# Mutating a nanobody against a nucleotidyltransferase

The target was a nucleotidyltransferase, possibly a single domain of it.

Target sequence: MIIQTLKDIATRLKRGGIPCMVIGGQAVAVYGRPRFTEDIDITIALTPDEAEKILRAVDESFTILPEDAQRFVRETWVLPLEHRETKVRVDIIFSITPFEREAIEKAREIEIDDVSVPYALPEYLVVQKIMTGRVKDLEDVAGIMEVQGETIDIGEIERLIKTFGAGEEGKAWRNRWKKLKKELKR

Starting nanobody: QVQLVESGGGLVQAGGSLRLSCAASGFTSSRIFMWWYRQAPGKEREWVAAIFIRLGLTWYADSVKGRFTISRDNAKNTVYLQMNSLKPEDTAVYYCNVRAVDSGGDTDRYWGQGTQVTVSA

Predicted structure:
Amino acid sequence: MIIQTLKDIATRLKRGGIPCMVIGGQAVAVYGRPRFTEDIDITIALTPDEAEKILRAVDESFTILPEDAQRFVRETWVLPLEHRETKVRVDIIFSITPFEREAIEKAREIEIDDVSVPYALPEYLVVQKIMTGRVKDLEDVAGIMEVQGETIDIGEIERLIKTFGAGEEGKAWRNRWKKLKKELKR
Amino acid sequence: QVQLVESGGGLVQAGGSLRLSCAASGFTSSRIFMWWYRQAPGKEREWVAAIFIRLGLTWYADSVKGRFTISRDNAKNTVYLQMNSLKPEDTAVYYCNVRAVDSGGDTDRYWGQGTQVTVSA
Repeated sequence: MIIQTLKDIATRLKRGGIPCMVIGGQAVAVYGRPRFTEDIDITIALTPDEAEKILRAVDESFTILPEDAQRFVRETWVLPLEHRETKVRVDIIFSITPFEREAIEKAREIEIDDVSVPYALPEYLVVQKIMTGRVKDLEDVAGIMEVQGETIDIGEIERLIKTFGAGEEGKAWRNRWKKLKKELKR
Repeated sequence: QVQLVESGGGLVQAGGSLRLSCAASGFTSSRIFMWWYRQAPGKEREWVAAIFIRLGLTWYADSVKGRFTISRDNAKNTVYLQMNSLKPEDTAVYYCNVRAVDSGGDTDRYWGQGTQVTVSA
């Protein structure tokens, strides 16, 4: 049910010319420790005023949950969906920041049967979770770092934090990363 | 630390009312979505109502539309589900689910432990 829904949304976004990447629990499950996750989260390279593109792309297979979807997207930058057949929940997240746009541009295509599905790179997913810094997020980072081992690019993580973490917010990100590296002995 | 505390479940006769509460703490995002889900024995978990906290935007599943109302108290970081005209089919464990969409687009979902609602004929 999850795999069917993921293939369907990825196919429809590709047909609509909408650059995207899988994030959240589905991405953590690919790169980190296996865990059960029932929902799909996807970030897209559209602004809310381009919402008609996504609405057209998904309407045939997905129920659009808000009644006034264009207003809802304008106010929240999220489009909640439910797959008509599988009933799997999908949240479409409109990208806000240059970080998200770069992450989408560099997304990794993963083959799932006959469908190529773009995922956030593990380095970008790690930085995303450092930015938020919740306990669960930092646990996800630890799992990703452990499973990826030497294949994860620590230098790229540090470049991303430096590039996008200028200013006062970036101090918090750098501090979290420094503490986490010490705890993981990396 | 994110914490979700549900309350307000119980036993009620058909046609009656209950009000569920979900208190959420530990979130720092301006885009917080709160969902009520329910799961009846032997069935898959299904969503019933949701709210975008900052603006109070709401939406409902067809099966509860007109009978259930979701609301918020921003001062207490609490969301309520007012359930009216209850039917035996509404019998389920009701779960609070919180989604925070943060800077950088990261998301996750947090689940409460659930509260039992039983509607007798």

Numbering runs sequentially along each chain rather than following an antibody scheme. Nothing here was made or assayed: all structures and binding effects were computed.

The starting binder laid Phe33, Trp35 and Trp59 across a patch formed by target Leu65, Phe72, Val78 and Pro80. Its CDR3 loop brought Arg99 and Arg109 to target Asp39, Asp41 and Asp91, and reached toward target Gln128 and Arg134.

## Mutant 1

In p.Phe33Val + p.Trp59Ser + p.Ser103Arg, the original rings both touched target Phe72, while Ser103 grazed target Thr97. The mutant scored below the start and had no reliable pose. Losing aromatic surface may have loosened the hydrophobic patch.

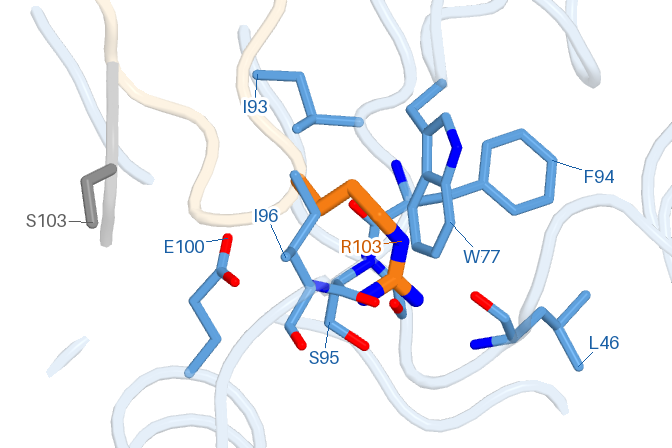
p.Ser103Arg laid onto the earlier pose near target Trp77, Ile93 and Glu100, with old side chain gray, new orange and target blue. Dashes in these pictures mark polar contacts in a single prediction; the text follows the consensus of the predictions, so the two can differ.

## Mutant 2

For p.Phe33His + p.Arg99Gly, Phe33 had rested on target Phe72, Thr76 and Val78, and Arg99 had paired with target Asp41 and Asp91. The pair was predicted to be very damaging. The pose became uncertain, perhaps because hydrophobic packing and charge pairing suffered together.

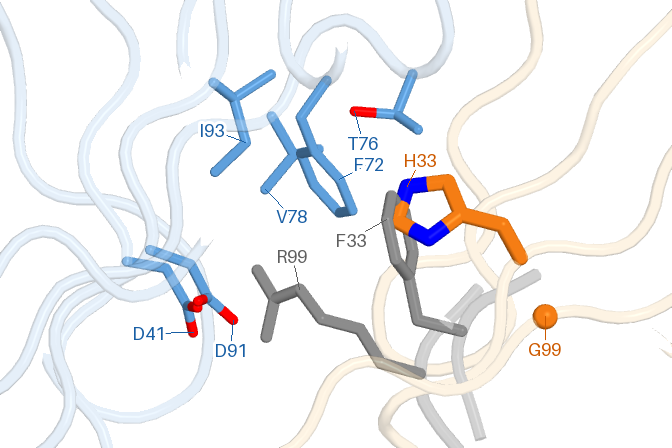
p.Phe33His + p.Arg99Gly by target Phe72, Val78, Asp41 and Asp91.

## Mutant 3

Before p.Thr107Ser + p.Arg109Asn, Thr107 hydrogen-bonded to target Asp41 and touched Ile93, while Arg109 formed salt bridges with target Asp39 and Asp91. Computed binding fell steeply, with no dependable pose. The smaller, neutral replacements probably gripped this acidic region poorly.

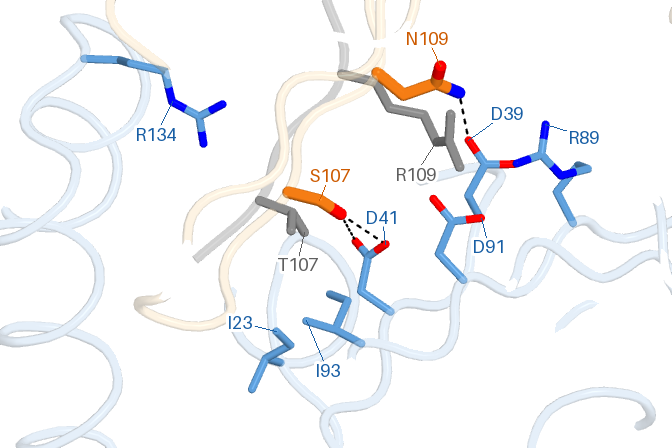
p.Thr107Ser + p.Arg109Asn near target Asp39, Asp41 and Ile93.

## Mutant 4

p.Arg99Thr + p.Arg109Ser replaced both arginines facing the target's aspartate cluster. It was expected to hurt badly. No convincing pose emerged, plausibly because the cluster had lost its countercharges.

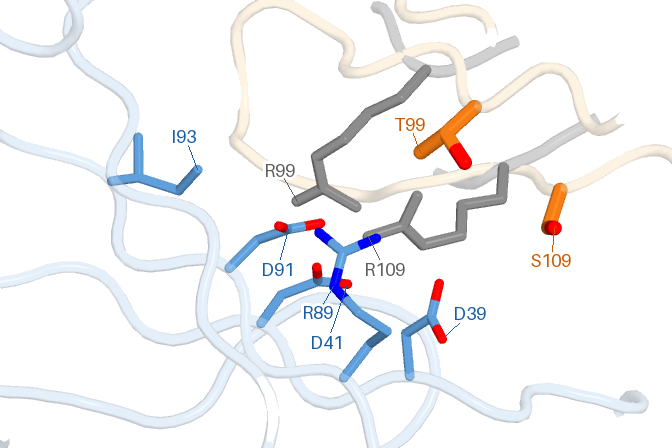
p.Arg99Thr + p.Arg109Ser facing target Asp39, Asp41 and Asp91.

## Mutant 5

p.Leu57Phe + p.Arg109His altered a CDR2 leucine lying on target Phe72 and Glu75, and the arginine paired with target Asp39 and Asp91. It was predicted to be tolerated, without gain, so the start remained the running best. Phe57 also reached target Arg71 and Thr76, and His109 hydrogen-bonded to target Asp39 and Asp41, perhaps compensating for the lost salt bridges.

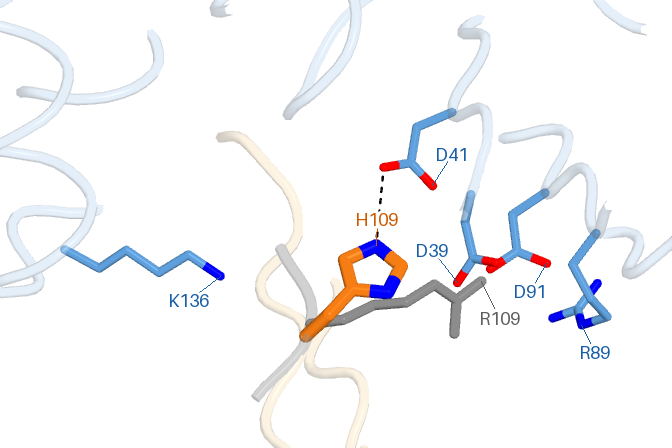
p.Arg109His beside target Asp39 and Asp41.

## Mutant 6

In p.Gly104Asn + p.Asp106Thr, the glycine's backbone had bonded to target Gln128, and the aspartate had paired with target Lys129 while lying near Asp137. This mutant scored far above the start and became the running best. Both new side chains hydrogen-bonded to target Gln128's backbone; Asn104 touched target Met131, and Thr106 touched target Thr132. Removing the repulsion from Asp137 may have helped.

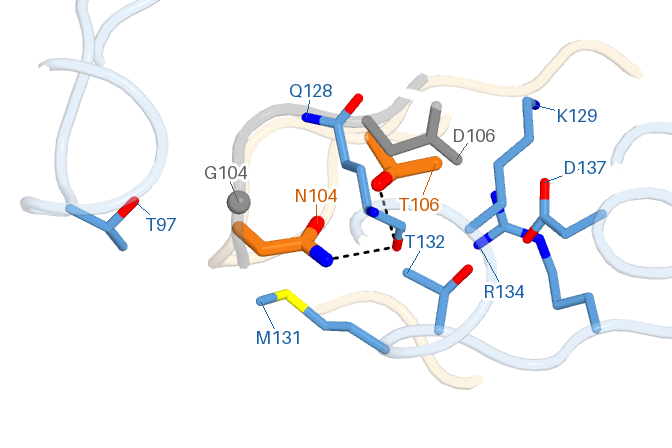
p.Gly104Asn + p.Asp106Thr around target Gln128, Met131 and Asp137.

## Mutant 7

p.Arg99Lys + p.Asn104Gly changed an arginine now paired only with target Asp91, and reverted the asparagine at target Gln128 and Met131. Computed binding rose sharply, and both mutations were kept. Lys99 bridged target Asp41 and Asp91, suggesting that its compact charged tip fitted the cluster well. Asn104 was evidently dispensable in this combination.

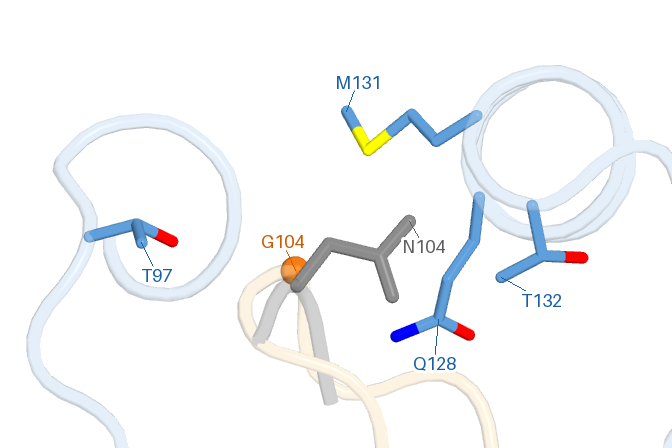
p.Asn104Gly near target Gln128 and Met131.

## Mutant 8

With p.Lys99Glu + p.Asp108Pro, the residues replaced were that bridging lysine and an aspartate paired with target Arg134. The result was predicted to be severely damaging. Glu99 paired with target Arg89 but faced like charges at Asp39 and Asp91, a likely penalty. Pro108 touched target Lys136, and the loop's hydrogen bonds to target Gln128 disappeared.

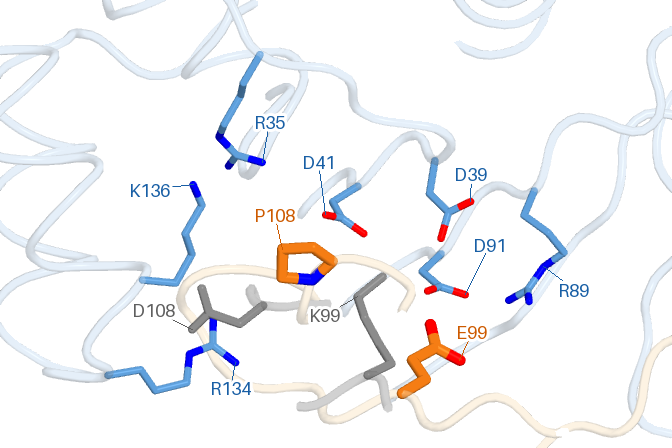
p.Lys99Glu + p.Asp108Pro among target Asp39, Asp91, Arg89 and Lys136.

## Mutant 9

Ahead of p.Arg31Phe + p.Leu55Asn, Arg31 hydrogen-bonded to the backbone of target Thr76, and Leu55 leaned on target Glu75. The mutant scored far below the running best. Phe31, which cannot donate that bond, found no stable partner, and Asn55 only brushed Glu75, probably weakening the hold on this target helix.

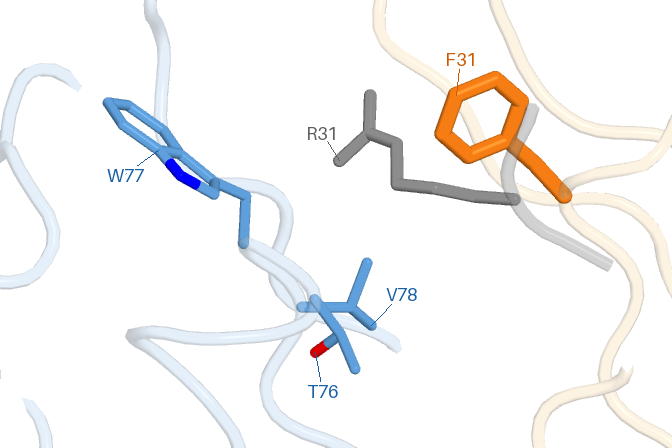
p.Arg31Phe near target Thr76.

## Mutant 10

p.Lys99Arg + p.Asp108Glu conserved the charges facing target Asp41 and Asp91, and target Arg134, respectively. Computed binding dropped heavily. Arg99 kept both salt bridges, while the longer Glu108 switched to target Arg35 and Lys136, close to Asp137 and Asp140. Repulsion may have contributed, though the arginine could share the blame.

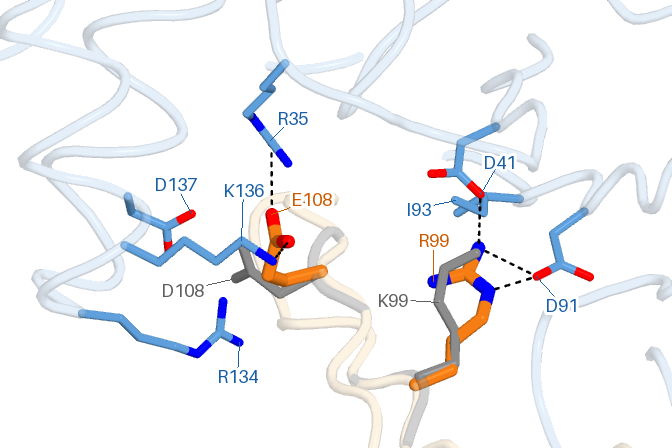
p.Lys99Arg + p.Asp108Glu by target Asp41, Asp91, Arg35 and Lys136.

## Mutant 11

p.Ser29Asp + p.Leu57Phe + p.Gly105Pro replaced a serine skimming target Arg134, the leucine on target Phe72, and a glycine backbone-bonded to target Gln128. It was expected to hurt considerably. Asp29 made no lasting contact, and Phe57 packed as in mutant 5. Pro105 touched target Gln128 and Thr132 but lost the bond, possibly because proline lacks a backbone NH and stiffens the loop.

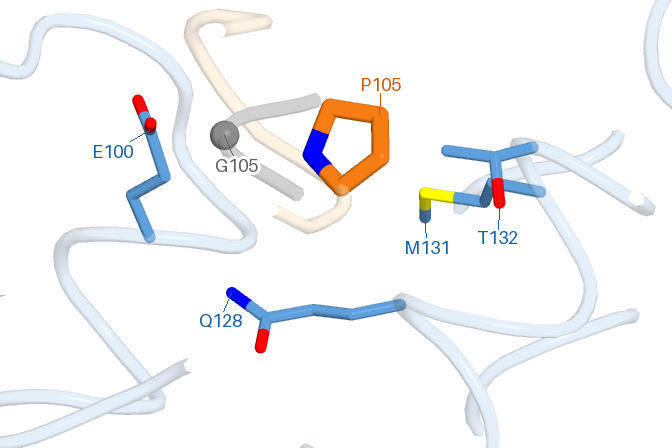
p.Gly105Pro beside target Gln128 and Thr132.

## Mutant 12

In p.Ala100Ser + p.Gly104Leu, the alanine had scarcely met target Arg134, and the glycine had bonded to target Gln128. Computed binding stayed about level, and neither mutation was kept. Ser100 remained peripheral, while Leu104 packed against target Phe99, Met131 and Trp173. Lost contacts at binder Val101 and Gly105 may have offset that gain.

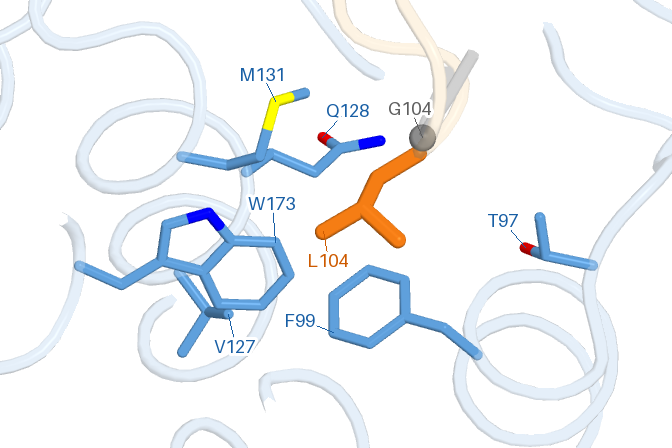
p.Gly104Leu against target Phe99, Met131 and Trp173.

## Mutant 13

p.Leu55Ser + p.Asp102Gln + p.Gly105Leu changed residues that had, respectively, rested on target Glu75, paired with target Arg134 and bonded to target Gln128. The trio was predicted to be advantageous and became the running best. Ser55 hydrogen-bonded to Glu75, and Gln102 lay against Arg134. Leu105 settled among target Met21, Phe99, Tyr124 and Leu125, its backbone bonding to target Gly24. Burying leucine in this largely hydrophobic pocket plausibly helped, although its effect was not isolated.

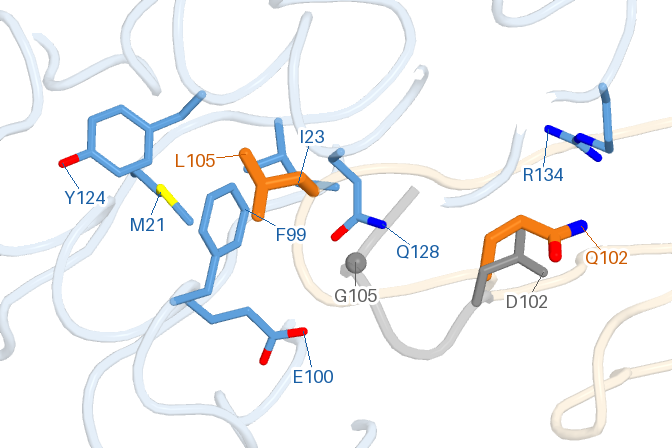
p.Asp102Gln + p.Gly105Leu near target Met21, Phe99, Tyr124 and Arg134, with the old binder laid onto the new pose.

## Mutant 14

p.Arg31Phe + p.Leu105Ser exchanged the arginine bonded to target Thr76 and the leucine in that pocket. Computed binding went down. Phe31 again lacked a steady contact, and Ser105 left the pocket to hydrogen-bond with target Arg134. Either loss could explain the decline.

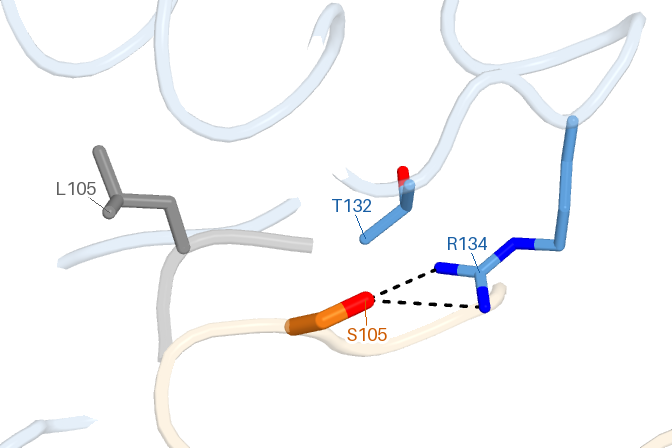
p.Leu105Ser near target Thr132 and Arg134, with the old binder laid onto the new pose.

## Mutant 15

Before p.Phe52Leu + p.Thr107Ile, Phe52 covered target Thr76, and Thr107 hydrogen-bonded to target Asp41. The mutant ranked far lower in predicted binding, with no trustworthy pose. Isoleucine has no hydroxyl to offer the aspartate, but mutant 3 retained one and also fared poorly, so shape or the accompanying mutations may matter too.

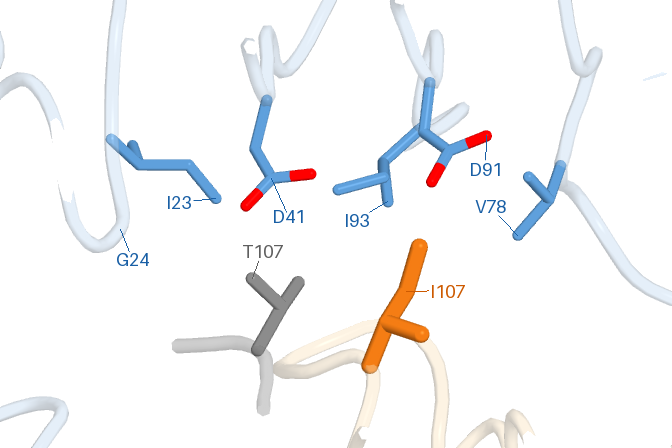
p.Thr107Ile near target Asp41 and Ile93.

## Mutant 16

p.Ser55Tyr + p.Arg109Tyr replaced the serine bonded to target Glu75 and the arginine paired with target Asp39. It was expected to hurt. Tyr55 merely packed against Glu75, and Tyr109 traded the salt bridge for a hydrogen bond. Binder Tyr110 and Trp111 lost their bonds to target Lys136 and Glu38, suggesting that the rings disturbed the fit.

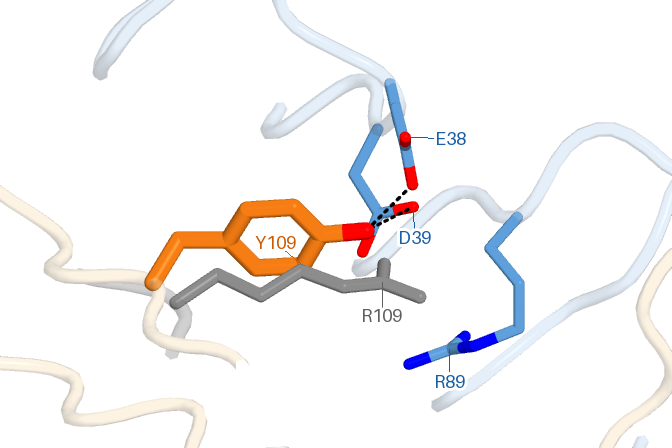
p.Arg109Tyr by target Glu38, Asp39 and Arg89.

## Mutant 17

For p.Arg31Met + p.Leu57Phe + p.Gly104Arg, the earlier contacts were Arg31 with target Thr76, Leu57 with target Phe72 and Glu75, and Gly104's backbone with target Thr43 and Glu100. The mutant scored well below the running best. Met31 touched Thr76 without hydrogen bonding, Phe57 added target Arg71, and Arg104 lay against target Trp77 and Ile93. The contacts did not clearly explain so large a drop.

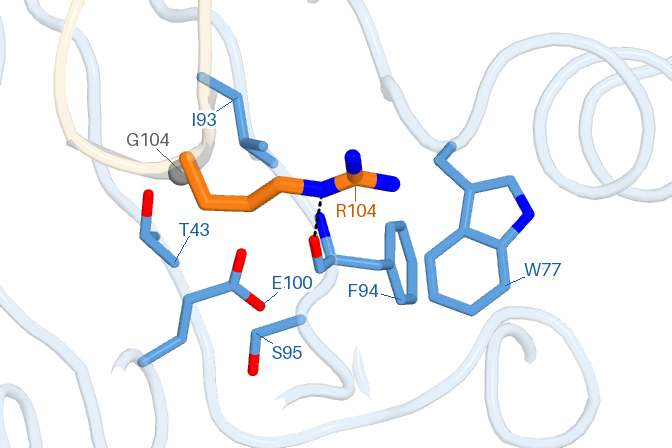
p.Gly104Arg among target Thr43, Trp77, Ile93 and Glu100.

## Mutant 18

In p.Trp35Met + p.Leu57Ile, the tryptophan had spanned target Leu65, Pro80 and Arg89, and the leucine target Phe72 and Glu75. The pair was predicted to be damaging. Met35 hardly reached Arg89, and Ile57 retained only Phe72, so reduced packing was the likely cause.

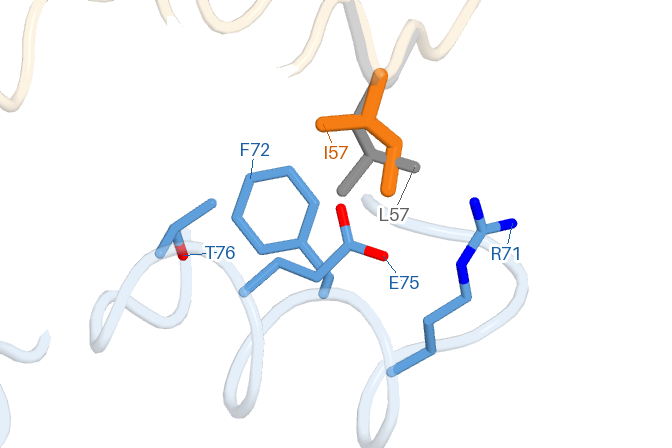
p.Leu57Ile near target Phe72 and Glu75.

## What this target wants

The best design was mutant 13, carrying p.Leu55Ser + p.Arg99Lys + p.Asp102Gln + p.Gly105Leu + p.Asp106Thr. It had a confidently modelled interface and scored far above the start.

Final sequence: QVQLVESGGGLVQAGGSLRLSCAASGFTSSRIFMWWYRQAPGKEREWVAAIFIRSGLTWYADSVKGRFTISRDNAKNTVYLQMNSLKPEDTAVYYCNVKAVQSGLTTDRYWGQGTQVTVSA

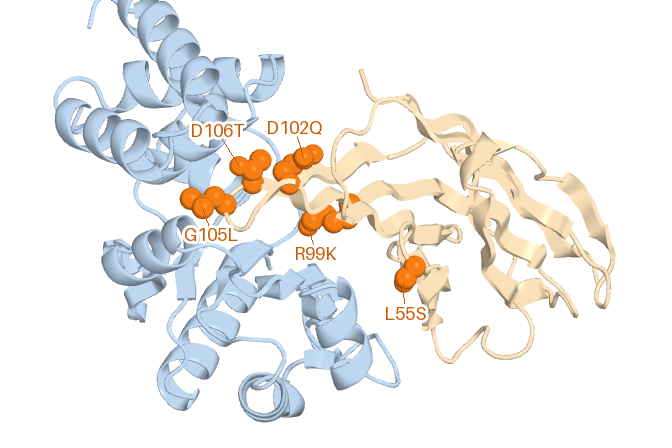
The final complex, with target pale blue, binder pale orange and side chains differing from the start as orange spheres.

Because mutations came in groups, individual preferences remain inferences. The predictions favor large aromatics at binder positions 33, 35 and 59 over the target's Leu65, Phe72 and Pro80 surface. Along the neighbouring target helix, they favor keeping Phe52 and Leu57, with Arg31 and Ser55 supplying hydrogen bonds.

At the target's aspartate cluster, the predictions favor Lys99, Thr107 and Arg109, with histidine at 109 tolerated in one pairing. Further along CDR3, they favor leucine at 105 in the target's Met21, Phe99 and Tyr124 pocket, flanked by Gly104 and a neutral Thr106, and Asp108 facing target Arg134 and Lys136.

They disfavor combinations that shrink the aromatic face, remove or reverse the charge at 99, replace Arg31 with a hydrophobic residue, lengthen Asp108, or put proline at 105 or 108.